# Designing an antibody against lysozyme g

Target, lysozyme g: MGYGDITQVETSGASSKTSRQDKLEYDGVRASHTMAQTDAGRMEKYKSFINNVAKKHVVDPAVIAAIISRESRAGNVIFNTTPPGWGDNYNGFGLMQVDKRYHEPRGAWNSEEHIDQATGILVNFIQLIQKKFPSWSTEQQLKGGIAAYNTGDGRVESYESVDSRTTGKDYSNDVVARAQWYKKTGFRGIPLGQPKCSALNNK

Starting antibody Fv, with heavy and light chains each numbered sequentially: VH: EVQLVESGGGLVQPGGSLRLSCAASGFSISDYEMHWVRQAPGKGLEWVASIDEDGDYTYYADSVKGRFTISADTSKNTAYLQMNSLRAEDTAVYYCAREPVGKKPNDYFDYWGQGTLVTVSS VL: DIQMTQSPSSLSASVGDRVTITCRASQSMWSTVAWYQQKPGKAPKLLIYSTSSLASGVPSRFSGSRSGTDFTLTISSLQPEDFATYYCQQFSDGSYTFGQGTKVEIK

Computed backbone of the complex, before any changes:
């Protein structure tokens, strides 16, 4: 009910640049699913935080999990930094890589408070995209908001080129594909009720 | 040592064409976004065009859309600006510049070439 | 193609003075500013990136700050080599935009 149905969002999955980070010999939706699966064990410790935050913001918990996977590999690439929790030349903080150039980070890098802050930022970008492109479908606006989380709403200029300015030129496509995998396999709760499993298992 | 060297400037009549080159050394242009920025005599800086690090996406200022084309050749480590249908108001020093690529947009140009002068006059 | 409002357009100051230059950026959730120095006949040189980060090799007398959509370049103690034109720059709505420049003259 919140911001569209993640399972209906169009995706081409990860670019080859992104898939090479895991040394995959393939790209696309399959690569996104493989990377989401690789992160699933580490994701389990955050599942209750993700579900609580998703309920509060009326956002699909699978989208939050997918961003955590894309941004920090569920913490794997930031737990051992100095100081811990920082990436992107000390611009990005925490599991969801909140950008300190625009926000004062809140909470520990792996905490519910951090996930709550980052999800609020995502919701703000979804709402900015809704205002910027009122003619897009709810699902297109969700994808645009995911792209804007990475690159800012000013760099989302059309639906056709939604990812042209995002990291790897695939950010929203990859996150959507990872989210679809987490929705199918790892996250059973939704903010307003359980989805029908048959409706979500189309691929 | 990081260097950017522009060439190909000169005097051209209105309606003419020029191709500018920006030869890079000390780094690979495949790791950076490349830009052209111009400065008319006695005036400020104006962004002209950009190409992403993979060469897949190009962007243009409204004043040059349809007339200018940015491109890159990674085998020669060189960016280009093809300028067609030139006008008097295109008279400027043309700089190439690079933008670091990161996980989030950086939005600054950390190295600039010394520029090449383009003069459009009859 | 949104142009940043930069002030003043010119100023004269003595060696040792504190100099402040201001730019107003477009309102955006994602707005940072870079500052460049350009000497006559030379290419621009990056001074400050990401609003307040000092570029490599730039003296510590240069600093950048923000208050809302107002961004400031400060030179804490002006030196003879600091006479130049200074430009602010942002990315907004598909374009890289510059302020009109501030010429700093040393007296």
């Amino acid at each position: 009910m919140g911001y569209g149905d993640i399972t209906q969002v169009e995706t081409s999955g990860a670019s080859s640049k992104t898939s090479r980070q895991d040394k995959l010999e393939y790209d696309g939706v399959r690569a996104s699913h493989t990377m989401a699966q690789t992160d699933a064990g580490r994701m389990e410790k955050y599942k209750s935080f993700i579900n609580n935050v998703a309920k509060k913001h009326v956002v699909d918990p699978a989208v939050i999990a997918a961003i955590i996977s894309r941004e920090s590999r569920a913490g794997n690439v930031i737990f051992n930094t100095t100081p811990p929790g920082w990436g992107d030349n000390y611009n990005g903080f925490g599991l969801m890589q909140v950008d300190k150039r625009y926000h004062e980070p809140r909470g520990a890098w792996n905490s519910e408070e951090h996930i709550d802050q980052a999800t609020g930022i995502l919701v703000n970008f979804i709402q900015l995209i809704q205002k910027k492109f009122p003619s897009w479908s709810t699902e297109q606006q969700l994808k645009g908001g995911i792209a804007a989380y990475n690159t800012g709403d000013g760099r989302v200029e059309s639906y056709e080129s939604v990812d042209s300015r995002t990291t790897g030129k695939d950010y929203s496509n990859d996150v959507v594909a990872r989210a679809q995998w987490y929705k199918k396999t790892g996250f059973r709760g939704i903010p307003l009720g359980q989805p029908k499993c048959s409706a979500l298992n189309n691929k | 040592e990081v260097q950017l060297v522009e060439s190909g400037g000169g005097l051209v009549q209105p309606g003419g064409s020029l191709r500018l080159s920006c030869a890079a050394s000390g780094f690979s242009i495949s790791d950076y976004e490349m830009h052209w920025v111009r400065q008319a005599p006695g005036k400020g800086l104006e962004w002209v065009a950009s190409i992403d690090e993979d060469g897949d996406y190009t962007y243009y200022a409204d004043s040059v859309k349809g007339r200018f084309t940015i491109s890159a050749d990674t085998s020669k480590n060189t960016a280009y600006l093809q300028m067609n249908s030139l006008r008097a108001e295109d008279t400027a020093v043309y700089y190439c510049a690079r933008e670091p690529v990161g996980k989030k947009p950086n939005d600054y140009f950390d190295y600039w070439g010394q520029g090449t002068l383009v003069t459009v006059s009859s | 193609d949104i142009q940043m409002t930069q002030s003043p357009s010119s100023l004269s100051a003595s060696v040792g003075d504190r100099v402040t230059i201001t730019c107003r950026a477009s309102q955006s959730m994602w707005s940072t500013v870079a500052w460049y120095q350009q000497k006559p006949g030379k290419a621009p040189k990056l001074l400050i990136y990401s609003t307040s980060s000092l570029a490599s090799g730039v003296p510590s007398r240069f600093s950048g700050s923000r208050s809302g959509t107002d961004f400031t370049l400060t030179i804490s103690s002006l030196q003879p080599e600091d006479f130049a034109t200074y430009y602010c720059q942002q990315f907004s709505d598909g374009s890289y935009t510059f302020g009109q420049g501030t010429k700093v003259e040393i007296k």

All structures and binding changes here were predicted by computer, not measured in the lab.

## 1. Heavy D54M and Y57R

The starting antibody was the first template, the design each mutant had to beat to be carried forward. In CDR-H2, heavy Asp54 formed a salt bridge with target Lys17, and heavy Tyr57 lay against target Ser164 and Lys169. The double mutant's predicted affinity was lower than the template's. Met54 found no stable partner, and Arg57 kept only Ser164. Removing an acid and adding a base probably suited this lysine-bearing patch poorly.

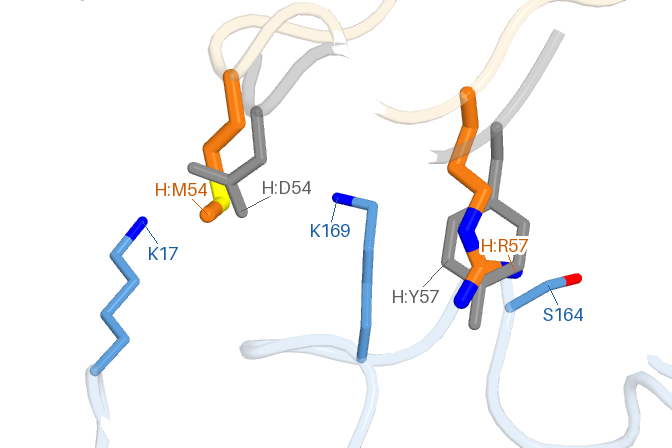
Heavy D54M and Y57R near Lys17, Ser164 and Lys169, with old side chains gray, new ones orange and target residues blue. These views use one predicted model apiece and draw its polar contacts as dashes; the text goes by what most predictions agree on, which may be fewer bonds.

## 2. Heavy K103W

In CDR-H3, heavy Lys103 rested on target Asp88 and hydrogen-bonded through its backbone to target Asn150 and Thr167. With tryptophan, the modelled hold on the target was weaker. The ring reached target Arg70 and Glu71, but the Asn150 bond disappeared. Wider contact perhaps could not replace a flexible, positive side chain near acidic residues.

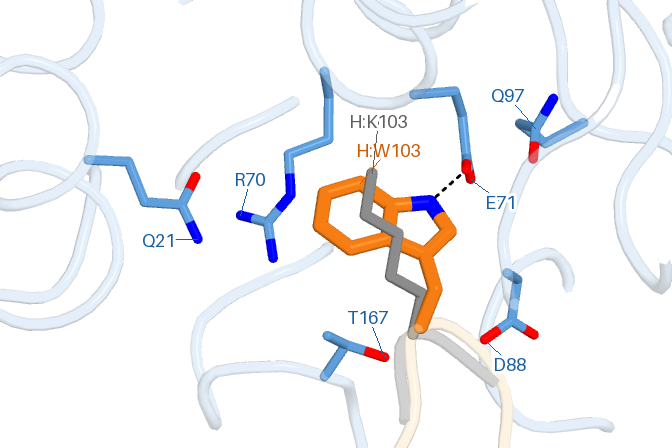
Heavy K103W among target Arg70, Glu71, Asp88 and Thr167.

## 3. Heavy D52W and light W30F

Heavy Asp52 paired with target Lys169, while light Trp30, in CDR-L1, sat against target Tyr102, Phe125 and Gly152. These substitutions made predicted binding far weaker. No reliable pose emerged, leaving it unclear whether the lost charge, the added bulk or the smaller light-chain ring was responsible.

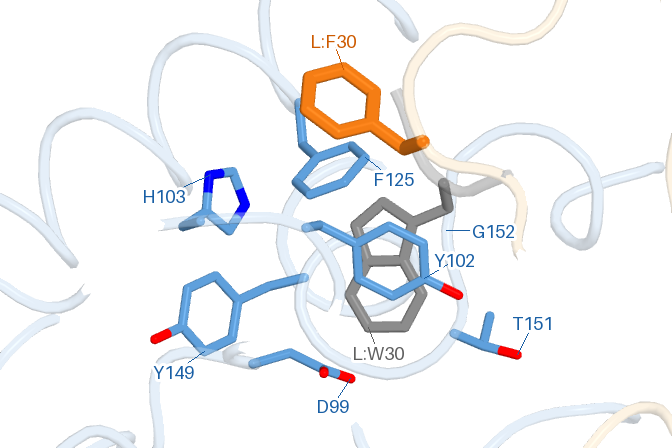
Light W30F, overlaid on the template's pose, near target Tyr102, Phe125 and Gly152.

## 4. Heavy D52E and K103W

Here heavy Asp52, the partner of target Lys169, was lengthened, and heavy Lys103, beside target Asp88, again became tryptophan. Computed affinity fell below the template's. Glu52 kept the salt bridge, but heavy Glu53 lost its bridges to target Lys17 and Lys169, and Trp103 touched only target Thr167. Since K103W was unfavorable alone, the effect of D52E remained uncertain.

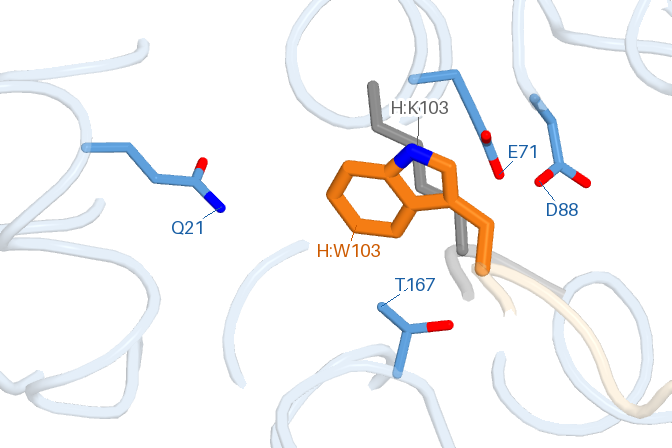
Heavy K103W near target Glu71, Asp88 and Thr167.

## 5. Heavy D107K and light S31V

Heavy Asp107 formed a salt bridge with target Arg155, and light Ser31 grazed target Tyr102. The mutant's predicted grip was weaker. Val31 remained peripheral, while Lys107 brought a positive charge close to target Arg155 and Arg165. Repulsion was a plausible cause, though neither substitution was tested alone.

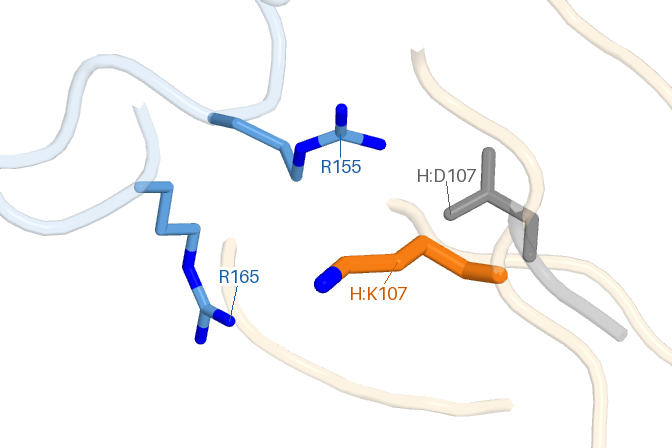
Heavy D107K beside target Arg155 and Arg165.

## 6. Heavy P105N

Heavy Pro105 nestled against target Thr151 and Arg155, its backbone bonded to target Arg101. P105N weakened modelled binding. Asparagine hydrogen-bonded to Thr151 and the backbone of target Arg165, but the Arg101 bond was lost. Proline's rigidity may have held CDR-H3 in a useful shape.

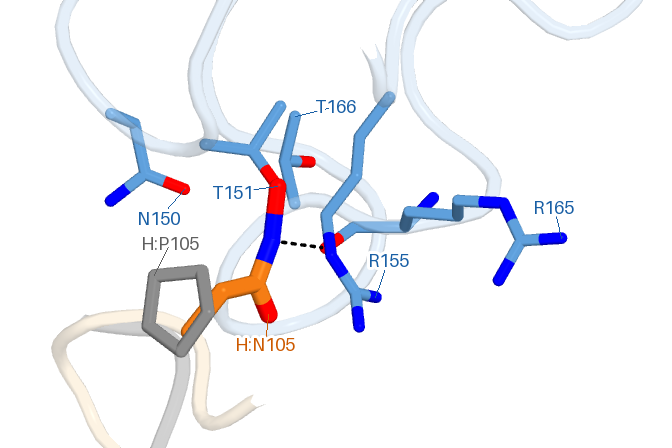
Heavy P105N near target Thr151, Arg155 and Arg165.

## 7. Light F91Y and G94R

In CDR-L3, light Phe91 lay against target Arg155 and Arg165, and light Gly94 skimmed target Gly154, Glu157 and Arg165. Predicted affinity dropped far below the template's. The model could not place this mutant with confidence, so crowding near the target arginines was only a guess at the cause.

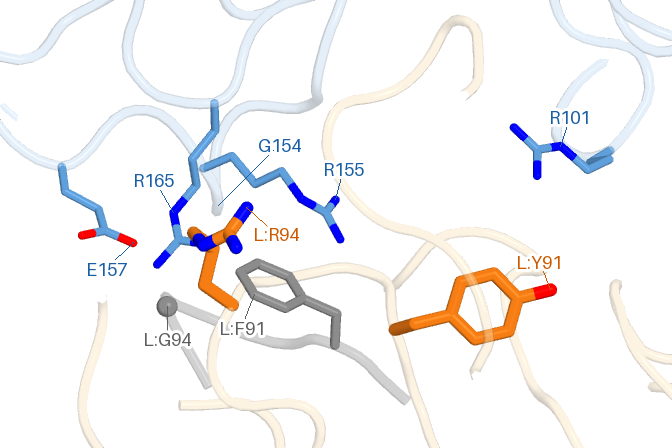
Light F91Y and G94R, overlaid on the template's pose, near target Arg155, Glu157 and Arg165.

## 8. Heavy E53D and light W30Y

Heavy Glu53 bridged target Lys17 and Lys169, and light Trp30 contacted target Tyr102, Phe125 and Gly152. The computed hold was weaker in this mutant. Both replacements kept those partners, and Tyr30 added a hydrogen bond to target His103. However, heavy Asp54 lost target Lys17 and heavy Pro105 lost target Arg101, suggesting that even conservative changes can unsettle other contacts.

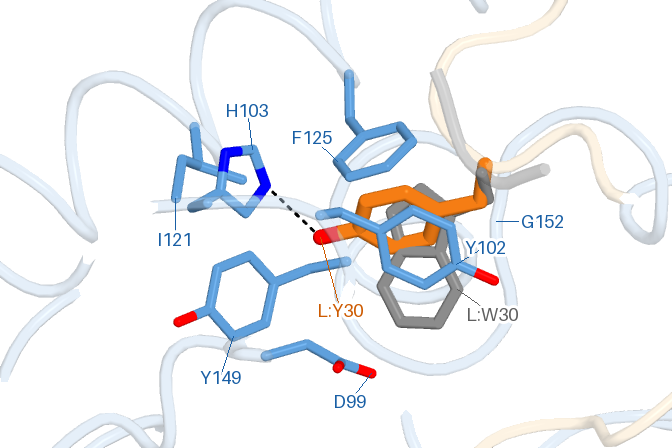
Light W30Y among target Tyr102, His103, Phe125 and Gly152.

## 9. Heavy G102N

Heavy Gly102, in CDR-H3, only brushed target Thr167. G102N made predicted binding weaker. Asparagine merely grazed target Asp88 and Thr167, so the contacts offered little explanation. The loop may have needed glycine's backbone freedom.

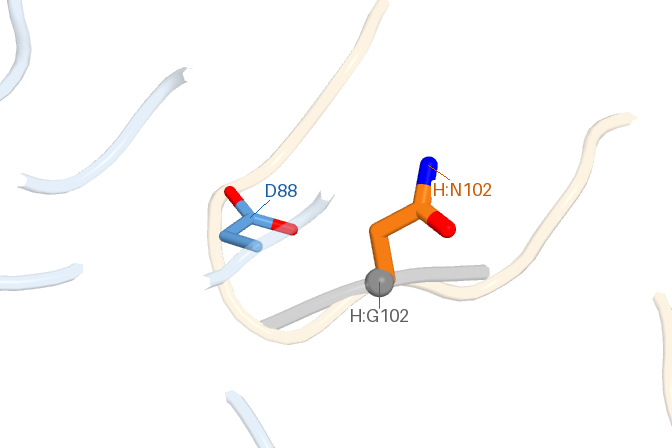
Heavy G102N near target Asp88.

## 10. Light S50Y and G94P

Light Ser50, in CDR-L2, touched target Arg101, and light Gly94 had faint contact with target Gly154, Glu157 and Arg165. The mutant's expected affinity was lower. Tyr50 hydrogen-bonded to Arg101 and Pro94 settled against Glu157 and Arg165, but light Phe91 came away from target Arg155 and Arg165. That loss possibly outweighed the gains.

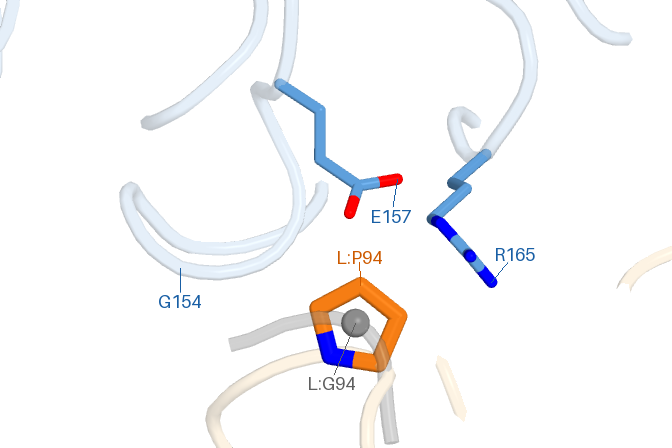
Light G94P near target Gly154, Glu157 and Arg165.

## 11. Heavy Y57W and light S28I

Heavy Tyr57 leaned on target Ser164 and Lys169, while light Ser28 just reached target Asp153. Together, the substitutions loosened the modelled hold. Trp57 extended to target Ser161, and Ile28 had no lasting contact. These small shifts did not clearly explain the decline.

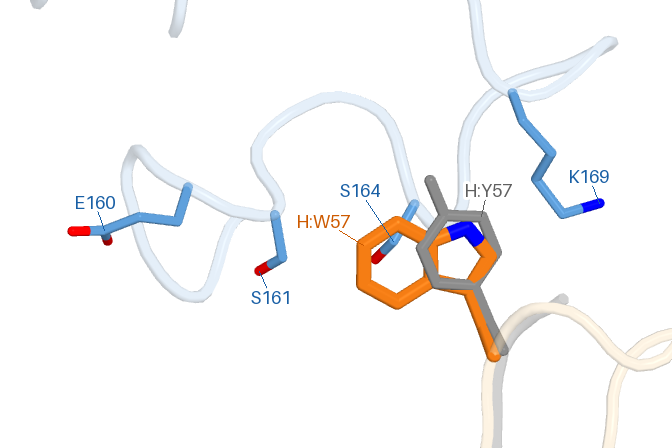
Heavy Y57W near target Ser161, Ser164 and Lys169.

## 12. Light T32I

Light Thr32, in CDR-L1, rested against target Tyr102. T32I made predicted binding stronger, and this mutant became the template. Isoleucine contacted both Tyr102 and target Arg101, while light Tyr96 gained a hydrogen bond to target Arg155. A larger nonpolar side chain probably fitted better against the aromatic ring and the arginine's hydrocarbon stem.

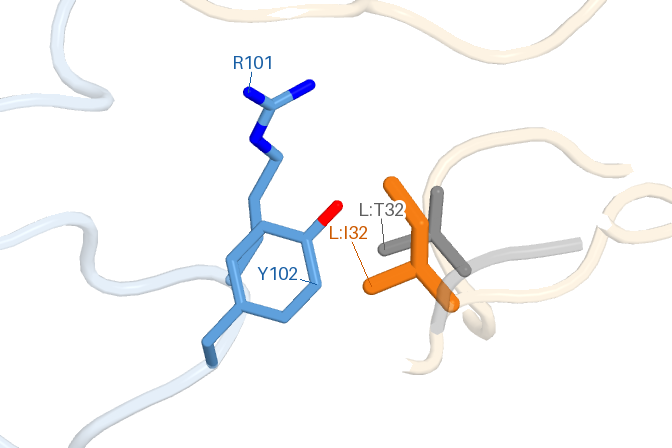
Light T32I beside target Arg101 and Tyr102.

## 13. Light M29F

Light Met29 lay on a largely hydrophobic helical patch formed by target Ile121, Asn124, Phe125 and Leu128. With phenylalanine, computed affinity exceeded the template's, and M29F was carried forward with T32I. The ring kept those neighbors and added target His103. Fuller coverage of the patch apparently outweighed losses in CDR-H3, including the salt bridge from heavy Lys104 to target Glu71.

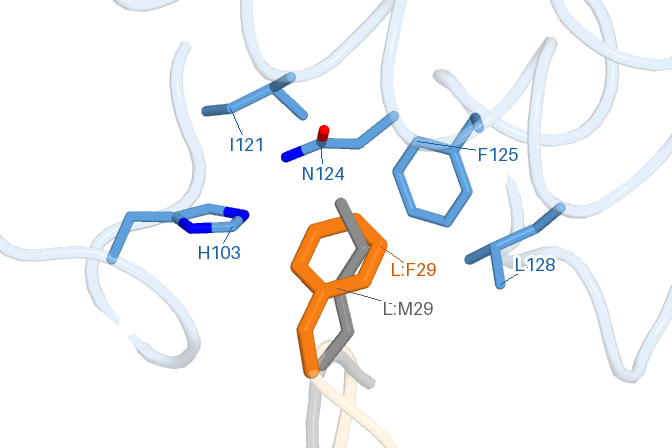
Light M29F among target His103, Ile121, Asn124, Phe125 and Leu128.

## 14. Light F91Q

In this template, light Phe91 pressed against target Gly154, Arg155 and Arg165. With glutamine, the predicted hold was far weaker. Gln91 scarcely reached Gly154 and Arg155, and salt bridges gained elsewhere did not compensate. The flat ring had probably offered the arginines a surface that a flexible amide could not.

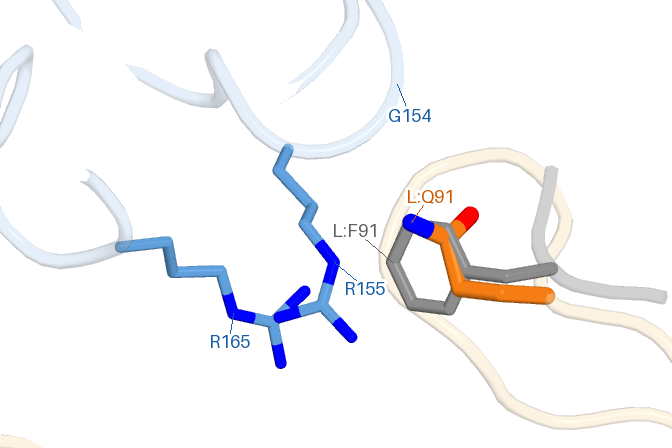
Light F91Q near target Gly154, Arg155 and Arg165.

## 15. Light S50G

This substitution removed the side chain of light Ser50, which touched target Arg101. S50G left modelled binding about the same, and the template was retained. Glycine made no consistent contact, suggesting that serine contributed little, although shifting hydrogen bonds in CDR-H3 could have masked a cost.

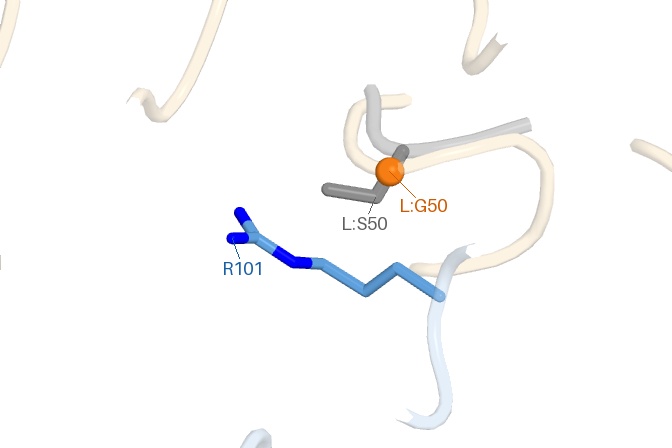
Light S50G near target Arg101.

## 16. Light I32T

Light Ile32, lying against target Arg101 and Tyr102, was returned to threonine. Predicted affinity was lower than the template's. Threonine still touched both residues, so isoleucine's advantage, now seen with either methionine or phenylalanine at light position 29, probably lay in a snugger nonpolar fit.

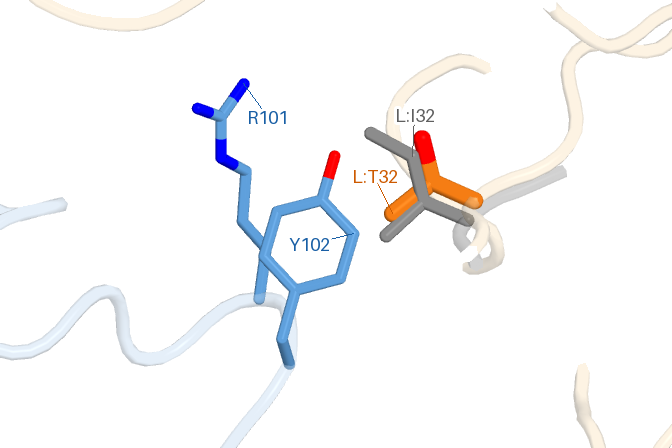
Light I32T beside target Arg101 and Tyr102.

## 17. Heavy N106R and D107T

Heavy Asn106 hydrogen-bonded to target Arg101, while heavy Asp107 bonded to target Tyr102 and paired with target Arg155. The double mutant's modelled hold was stronger, and both substitutions were kept. Arg106 formed a salt bridge with target Asp88 and a backbone bond to Arg101, despite the nearby like charge. Thr107 retained Arg155 through a hydrogen bond, and heavy Lys103 and Lys104 regained bonds to target Asn150 and Tyr149, respectively. The new charge pair may have helped, but neither substitution could be credited alone.

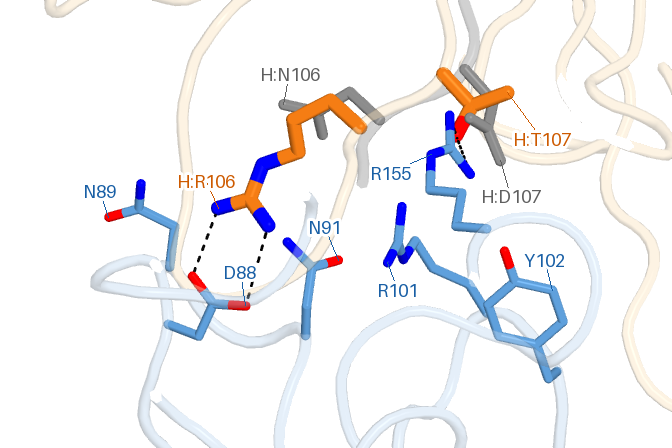
Heavy N106R and D107T near target Asp88, Arg101, Tyr102 and Arg155.

## What the predictions favor

The best design combined light M29F and T32I with heavy N106R and D107T. Its interface was confidently modelled, and its predicted binding was far stronger than the starting antibody's.

Final sequence: VH: EVQLVESGGGLVQPGGSLRLSCAASGFSISDYEMHWVRQAPGKGLEWVASIDEDGDYTYYADSVKGRFTISADTSKNTAYLQMNSLRAEDTAVYYCAREPVGKKPRTYFDYWGQGTLVTVSS VL: DIQMTQSPSSLSASVGDRVTITCRASQSFWSIVAWYQQKPGKAPKLLIYSTSSLASGVPSRFSGSRSGTDFTLTISSLQPEDFATYYCQQFSDGSYTFGQGTKVEIK

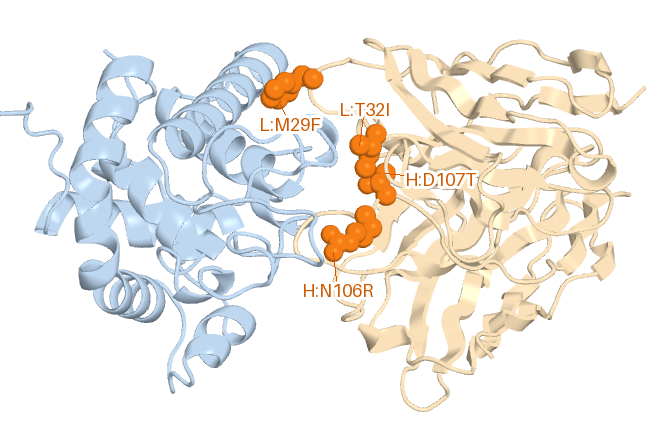
The final complex, with the target pale blue, the antibody pale orange and side chains that differ from the start shown as orange spheres.

The predictions favored large nonpolar side chains in CDR-L1: light Phe29 on the patch around target Phe125, and light Ile32 against target Arg101 and Tyr102, with Trp30 retained between them. Light Phe91, against target Arg155 and Arg165, appeared especially important, whereas light Ser50 seemed dispensable.

On the heavy chain, the favored design kept acids at positions 52 to 54 facing target Lys17 and Lys169, and tyrosines at 57 and 59 beside target Ser164. Its CDR-H3 preserved Gly102, Lys103, Lys104 and Pro105, with Arg106 reaching target Asp88 and a neutral hydrogen-bonding partner at 107 serving target Arg155.

The clearest things to avoid were losing the ring at light 91, placing tryptophan at heavy 103, and replacing the glycine or proline of that loop with asparagine. Paired substitutions also cautioned against positive charge facing the target's lysines or Arg155. Added contacts alone were a poor guide, since several mutants gained them while predicted binding fell.